# Substitutions in a minibinder against signal peptidase I

The target is signal peptidase I from Actinomadura, possibly a single domain of it.

Target sequence: MEAFLLPAGTSPTDKQIVVNGRFLDNLGPVGDGHHAETGDWYLFLGADNYWKSAQVVQVRDHGHQVRFMGARQWMPVRGMTALREPPR

Starting binder sequence: SEFGEGEELEVNFEDLTDEQMDELYDLAKEAMKENPKDIRKAGRATLRELARRNPDVKVTPAKSAKSPAVEQMEIFLFNVAQQ

Here is the predicted structure of the unmutated complex.
Amino acid sequence: MEAFLLPAGTSPTDKQIVVNGRFLDNLGPVGDGHHAETGDWYLFLGADNYWKSAQVVQVRDHGHQVRFMGARQWMPVRGMTALREPPR
Amino acid sequence: SEFGEGEELEVNFEDLTDEQMDELYDLAKEAMKENPKDIRKAGRATLRELARRNPDVKVTPAKSAKSPAVEQMEIFLFNVAQQ
């Protein structure tokens, strides 16, 4: 999985989050009824307890599970925070 | 280990139905409340209970504690705890 380490002080409540030089809008926490889209980013707490983000390359099960770029396994996105590039 | 206690478990999230995923989510929240300082214990508790309730779900010993499946389960649990 190609996860990007976020700057110190990043919070899941920030209105906009910078990932790899991209300004992404914070769409809020993922709950019931959320459907991921290819190209979306998710903010999550990594196993090392640092905030990270990764980009979705595939979606399935009505957007409940995703495959992140560089990952072989699928995983659920519930409990993460959805990030999306602003509309042009 | 001689007892298998503390052996990490794994599941393929893709093999779960939507209902089983909902159940997994609820079990994970409860396990993290009961084990807030021991994510590995919370993960084992979650998957053991999922398998007990769902005999058709394949929960297996992980090849190592550092496998991608164990790491993904830990990410899942940490982020469930943020709810």

Binding was never measured, and all structures and effects described here are computer predictions.

## 1. D18→Y

Introducing D18→Y into the binder lowers its predicted affinity for the target. In helix 1, D18 sits near another negative charge, target D61. Tyrosine removes that pairing and rests against target H64, an apparent gain, so the contacts do not explain the decline. The starting design remains the parent, the best design so far, from which each variant is made.

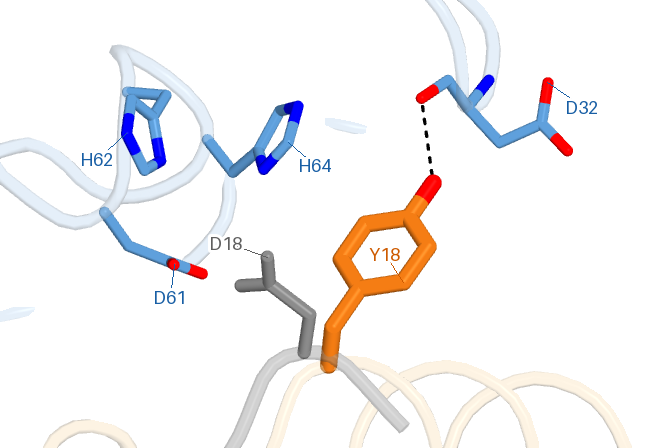
D18→Y, with the old side chain in gray, the new one in orange, and target D32, D61, H62 and H64 in blue. Only one of the repeated predictions is pictured each time, with dashes for its possible hydrogen bonds; a bond that most other predictions lack is treated as absent in the text.

## 2. Q72→L and N79→S

Together, the Q72→L and N79→S substitutions in helix 3 reduce predicted affinity. Q72 hydrogen-bonds to the backbone of target Q73, and N79 to that of target L45 while lying against target F44 and G79. Leucine merely touches target Q73, and the shorter serine reaches only target M80. Binder F13 also loses its backbone hydrogen bond to target Q65. The lost bonds probably outweigh new contacts elsewhere, and the parent stays.

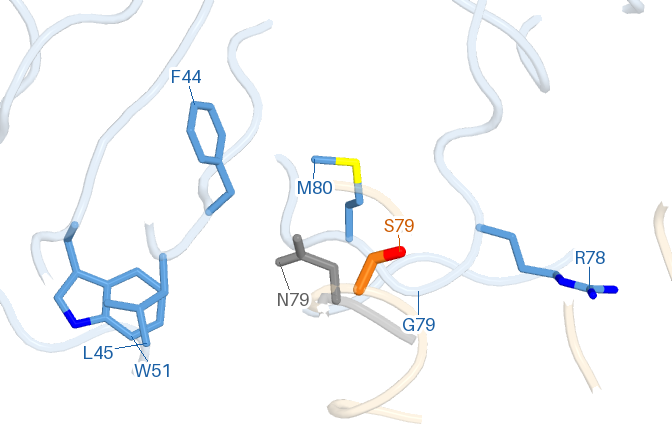
N79→S near target F44, L45, G79 and M80.

## 3. Y25→Q

In simulations of the complex, the Y25→Q variant binds far more favorably than the parent. In helix 1, the tyrosine ring leans on target R78, whereas glutamine hydrogen-bonds to it. Binder M21 and V80 now contact this arginine too. A slimmer, flexible amide plausibly gives R78 a polar partner while leaving room for other side chains to gather around it. This variant becomes the parent.

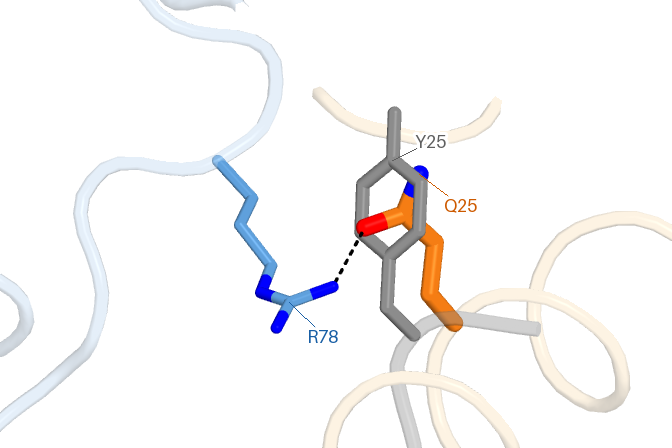
Y25→Q beside target R78.

## 4. D22→L

Introducing D22→L sharply lowers predicted affinity. D22, in helix 1, forms a salt bridge with target R78, which uncharged leucine cannot do. The variant has no reliably predicted placement on the target, suggesting that this charge pair helps anchor the binder. D22 is kept.

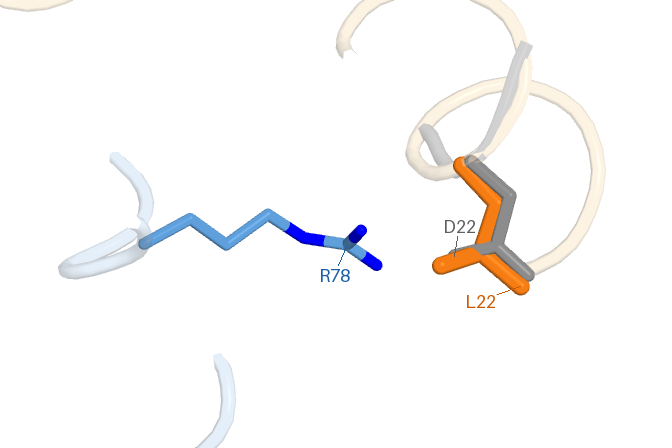
D22→L beside target R78, with the variant overlaid on the parent's pose.

## 5. E14→K

The E14→K substitution greatly reduces predicted affinity, and the binding mode becomes uncertain. E14 lies in a binder loop against target W74. Lysine reverses the charge near target R60, so repulsion is possible, although the parent has no salt bridge here to lose. E14 stays.

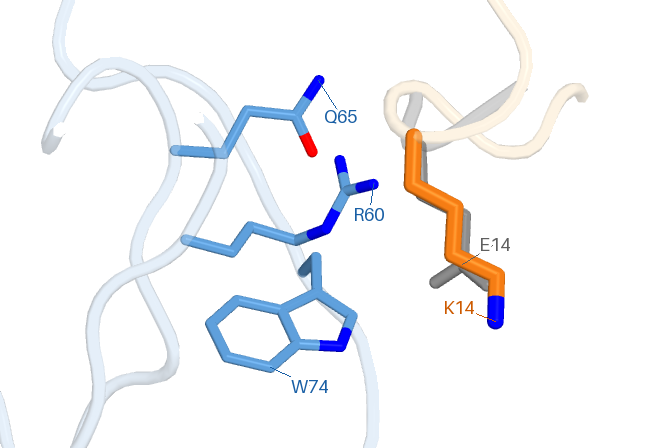
E14→K near target R60, Q65 and W74, with the variant overlaid on the parent's pose.

## 6. F78→Y

In simulations, the F78→Y variant binds much less favorably than the parent. F78, in helix 3, rests on target A47, while tyrosine only grazes target L45 and G46. Binder M21 also loses contact with target R78, and binder N79 its packing against target L45. The added hydroxyl may be poorly accommodated, unseating the ring and disturbing the wider fit. The parent is unchanged.

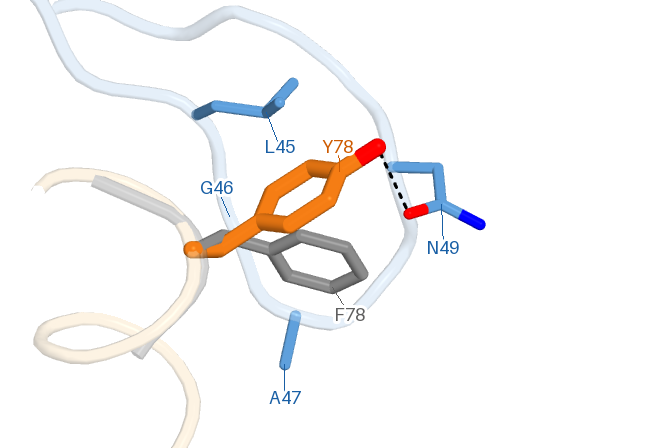
F78→Y beside target L45, G46, A47 and N49.

## 7. F13→M and D18→E

Introducing F13→M and D18→E together lowers predicted affinity steeply, leaving no dependable model of the complex. In the parent, loop residue F13 lies against target M75 and P76, and its backbone hydrogen-bonds to target Q65. Methionine removes the ring, while glutamate at position 18 keeps a negative charge near target D61. This variant alone cannot separate the two effects, and neither substitution is kept.

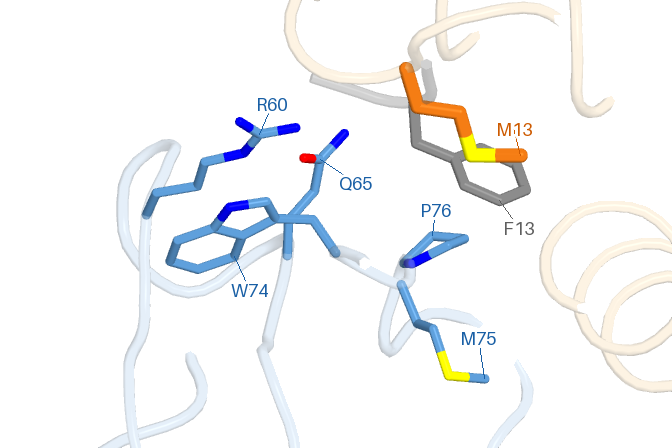
F13→M near target R60, Q65, W74, M75 and P76.

## 8. F13→M

The F13→M substitution on its own strongly reduces predicted affinity, again with an uncertain pose. It is therefore enough to cause a large loss without D18→E. Methionine is hydrophobic but flexible, and the likely need is a broad, rigid face against target M75 and P76, which may also steady the loop's hydrogen bond. F13 remains.

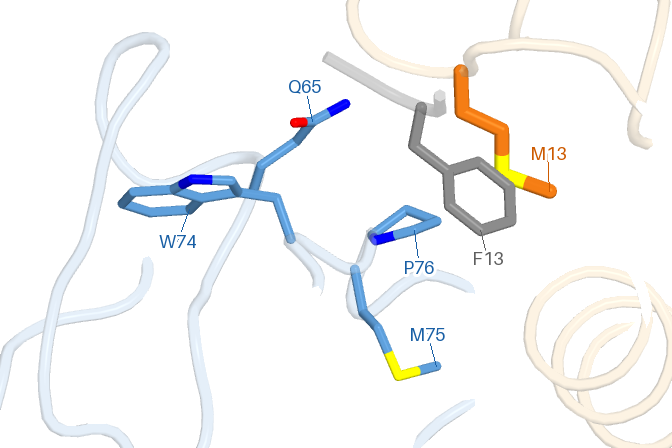
F13→M beside target Q65, W74, M75 and P76.

## 9. I75→T and N79→D

In simulations, the variant with I75→T and N79→D binds far less favorably than the parent and finds no well-defined position. Binder I75 covers target F44, G46 and M75, a nonpolar patch ill suited to the smaller, polar threonine. One turn along helix 3, aspartate lacks the hydrogen-bond donor that N79 can offer the backbone of target L45, and brings a charge close to target F44. Either could be costly, and the parent stands.

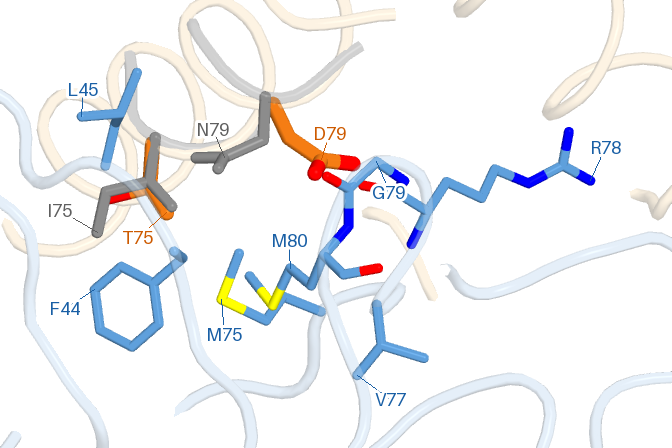
I75→T and N79→D near target F44, L45, M75 and M80, with the variant overlaid on the parent's pose.

## 10. F76→A

Introducing F76→A greatly lowers predicted affinity. From helix 3, the F76 ring reaches target P76 and R78, both good partners for an aromatic face. Alanine leaves only a methyl group, probably opening a gap, and the binder can no longer be placed with confidence. F76 is retained.

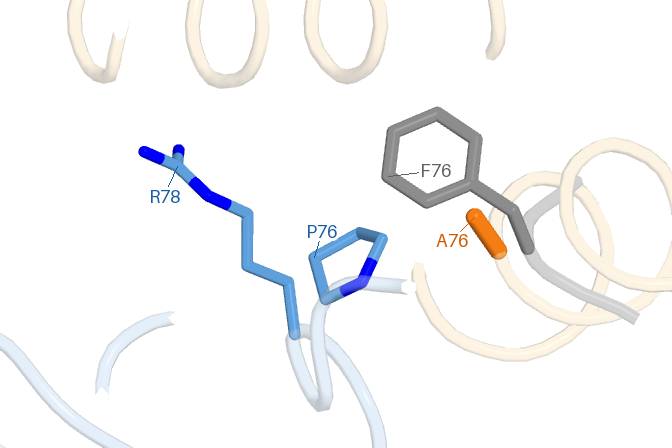
F76→A near target P76 and R78, with the variant overlaid on the parent's pose.

## 11. M21→L and F78→W

The paired M21→L and F78→W substitutions enhance predicted affinity. In helix 1, leucine trades methionine's contacts with target P76 and R78 for one with target Q65. Where F78 meets only target A47, tryptophan spreads across target L45, A47 and N49 and hydrogen-bonds to the A47 backbone. Its ring NH may be positioned as tyrosine's hydroxyl could not be. Binder D18 also gains a hydrogen bond to target H64, and binder I75 reaches target A47. The credit cannot be divided between the substitutions, and both pass into the new parent.

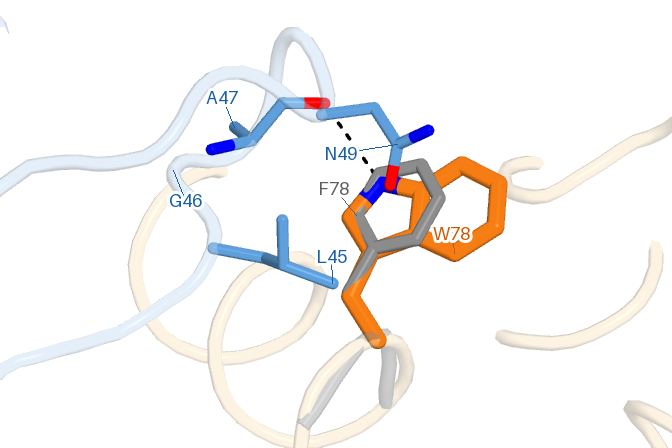
F78→W beside target L45, G46, A47 and N49.

## 12. F76→L

In simulations, the F76→L variant binds much less favorably than the parent. The binder adopts a different pose, in which leucine only brushes target Q73 and W74 and the contacts with target P76 and R78 are gone. Taken with the alanine result, this suggests that the site needs the size and flatness of a ring. The parent keeps F76.

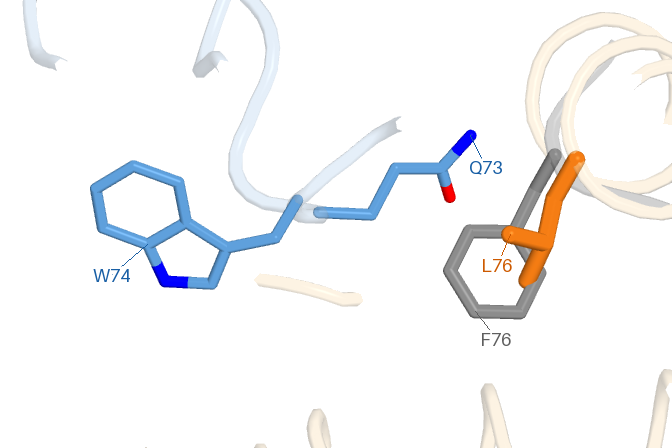
F76→L near target Q73 and W74, with the parent overlaid on the new pose.

## 13. N12→T and D18→N

Introducing N12→T and D18→N lowers predicted affinity. Loop residue N12 is only marginally in touch with target Q73, and threonine makes no lasting contact. Asparagine at position 18 preserves the hydrogen bond to target H64 and removes the like-charge pairing with target D61, while binder E14 gains contact with target R60. These changes do not account for the loss. Neither substitution carries forward.

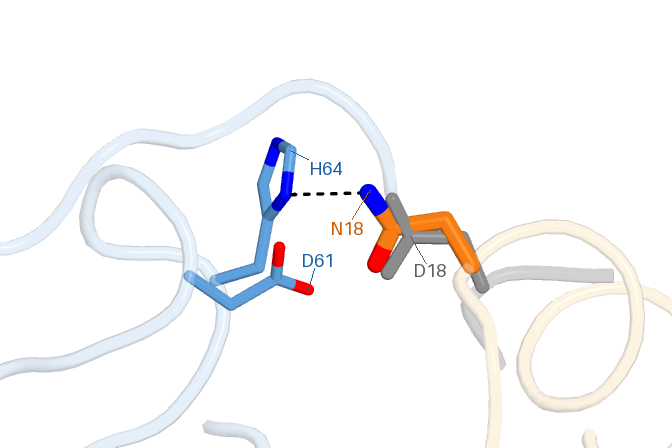
D18→N beside target D61 and H64.

## 14. F13→V

The F13→V substitution sharply reduces predicted affinity and leaves the binder's placement unresolved. Short, branched valine probably cannot span target M75 and P76 as phenylalanine does. As with methionine, hydrophobicity alone appears insufficient at this loop position, so F13 stays.

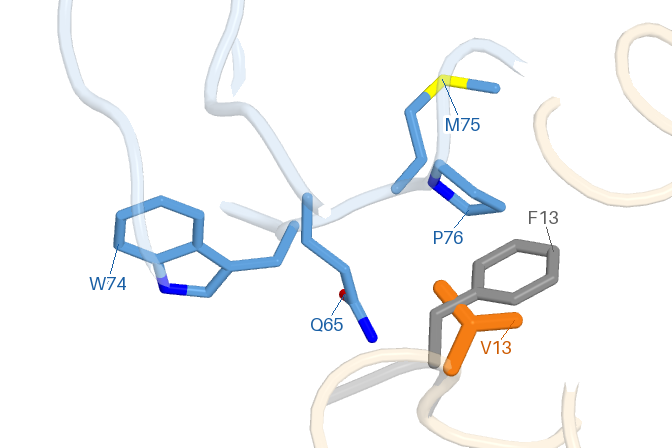
F13→V near target Q65, W74, M75 and P76, with the variant overlaid on the parent's pose.

## 15. L21→M and I75→F

In simulations, the variant with L21→M and I75→F binds far less favorably than the parent, with no trustworthy pose. L21 contacts target Q65, and I75 nestles against target F44, G46, A47 and M75, where a ring may be too bulky. Earlier parents tolerated methionine at position 21, which casts suspicion on I75→F without isolating it. The parent is retained.

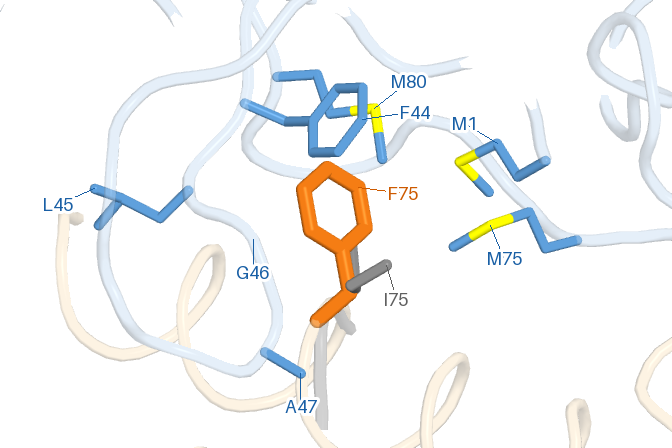
I75→F among target F44, G46, A47 and M75, with the variant overlaid on the parent's pose.

## 16. L21→Q and F76→M

Introducing L21→Q and F76→M greatly lowers predicted affinity, and the binder shifts. Glutamine leaves target Q65 to hydrogen-bond with the backbone of target W74, while methionine meets target Q73 instead of P76 and R78. Binder F13 loses its hold on target Q65, M75 and P76. New polar links, from binder D22 to target R60 and binder Q25 to target Q65, apparently cannot compensate. The result fits the other losses at position 76, though L21→Q may contribute. Both substitutions are dropped.

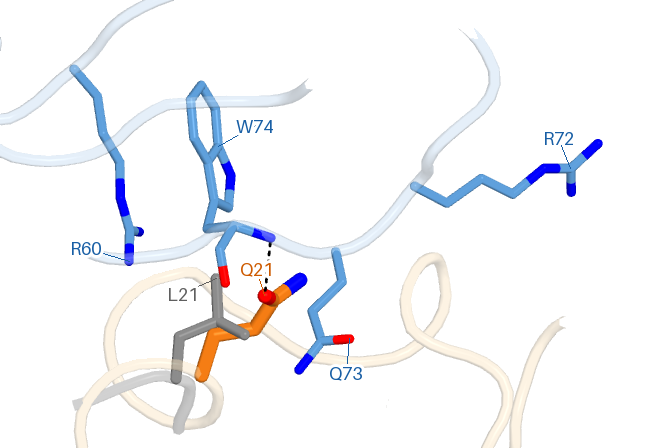
L21→Q near target R60, R72, Q73 and W74, with the parent overlaid on the new pose.

## 17. L21→I and I75→L

The L21→I and I75→L substitutions together strongly reduce predicted affinity, and no clear binding mode emerges. Each keeps the side chain's size and hydrophobicity but moves its branch point. The fit against target Q65, or against the patch around target F44 and M75, may depend on exact shape, though this pair cannot show which. The parent stays.

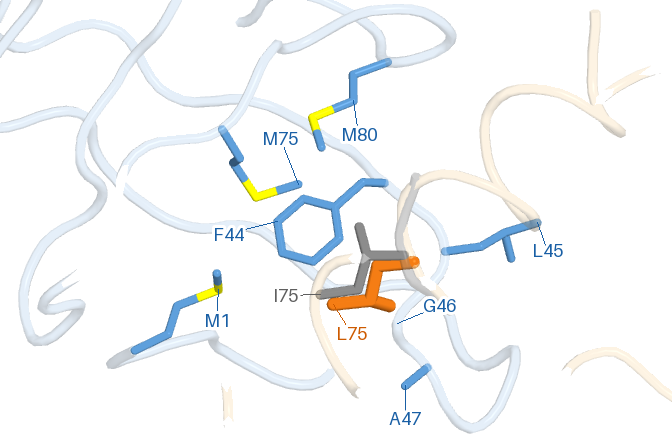
I75→L among target F44, G46, A47 and M75, with the variant overlaid on the parent's pose.

## 18. E14→D and V80→I

In simulations, the variant with E14→D and V80→I binds much less favorably than the parent. Aspartate keeps the contact with target W74 and adds a salt bridge to target R60, while isoleucine in helix 3 touches target R78 as valine does. However, binder I75 loses target A47, and binder F76 loses target R78. The larger isoleucine may crowd F76, or the shorter acid may tug the loop. The new salt bridge does not rescue the variant, and the parent remains.

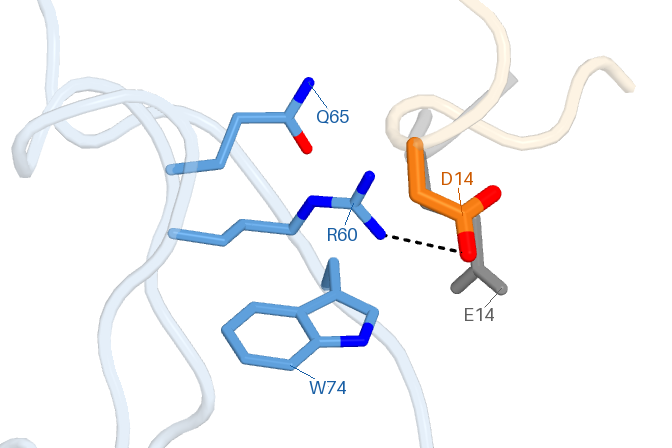
E14→D beside target R60, Q65 and W74.

## 19. D22→E and F76→A

Introducing D22→E and F76→A lowers predicted affinity steeply and leaves the pose in doubt. Glutamate keeps the charge that pairs with target R78 but lengthens the side chain, while alanine removes the ring lying against target P76 and R78. F76→A alone caused a large loss in an earlier parent, so little can be inferred about D22→E. Neither is adopted.

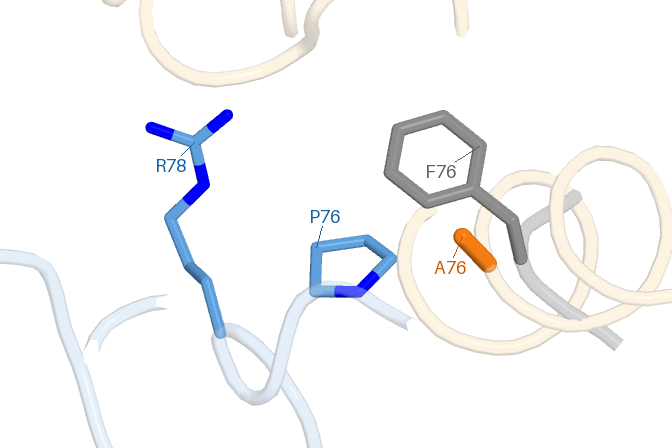
F76→A near target P76 and R78.

## What the predictions favor for this target

The best design is variant 11, which carries M21→L, Y25→Q and F78→W. It is predicted to bind far more favorably than the starting design, with a confidently modelled interface.

Final binder sequence: SEFGEGEELEVNFEDLTDEQLDELQDLAKEAMKENPKDIRKAGRATLRELARRNPDVKVTPAKSAKSPAVEQMEIFLWNVAQQ

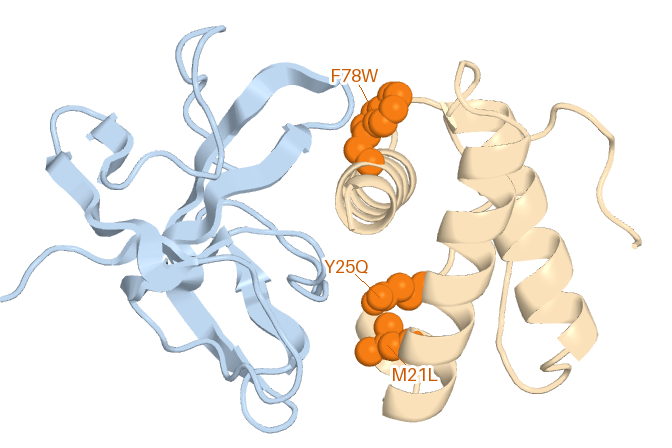
The final complex, with the target in pale blue, the binder in pale orange, and side chains that differ from the start as orange spheres.

Around target M75, P76 and R78, the predictions favor aromatic rings at binder positions 13 and 76, where every nonaromatic replacement tried fares much worse. Target R78 also favors polar partners: an acid at binder position 22 and, in the clearest single gain, glutamine at 25.

Along target F44 to N49, the preferred arrangement is isoleucine at binder position 75, tryptophan at 78 and asparagine at 79, with the last two hydrogen-bonding to the target's backbone. Binder Q72 makes a similar bond at target Q73, and binder L21 rests against target Q65. These preferences are less certain because they come from paired substitutions.

The predictions argue against lysine at binder position 14, leucine at 22 and tyrosine at 18 or 78. Removing the like-charge pairing between binder D18 and target D61 brings no gain in the variants tried. Above all, they favor preserving the aromatic contacts and the binder's seating, since new hydrogen bonds and salt bridges do not make up for their loss.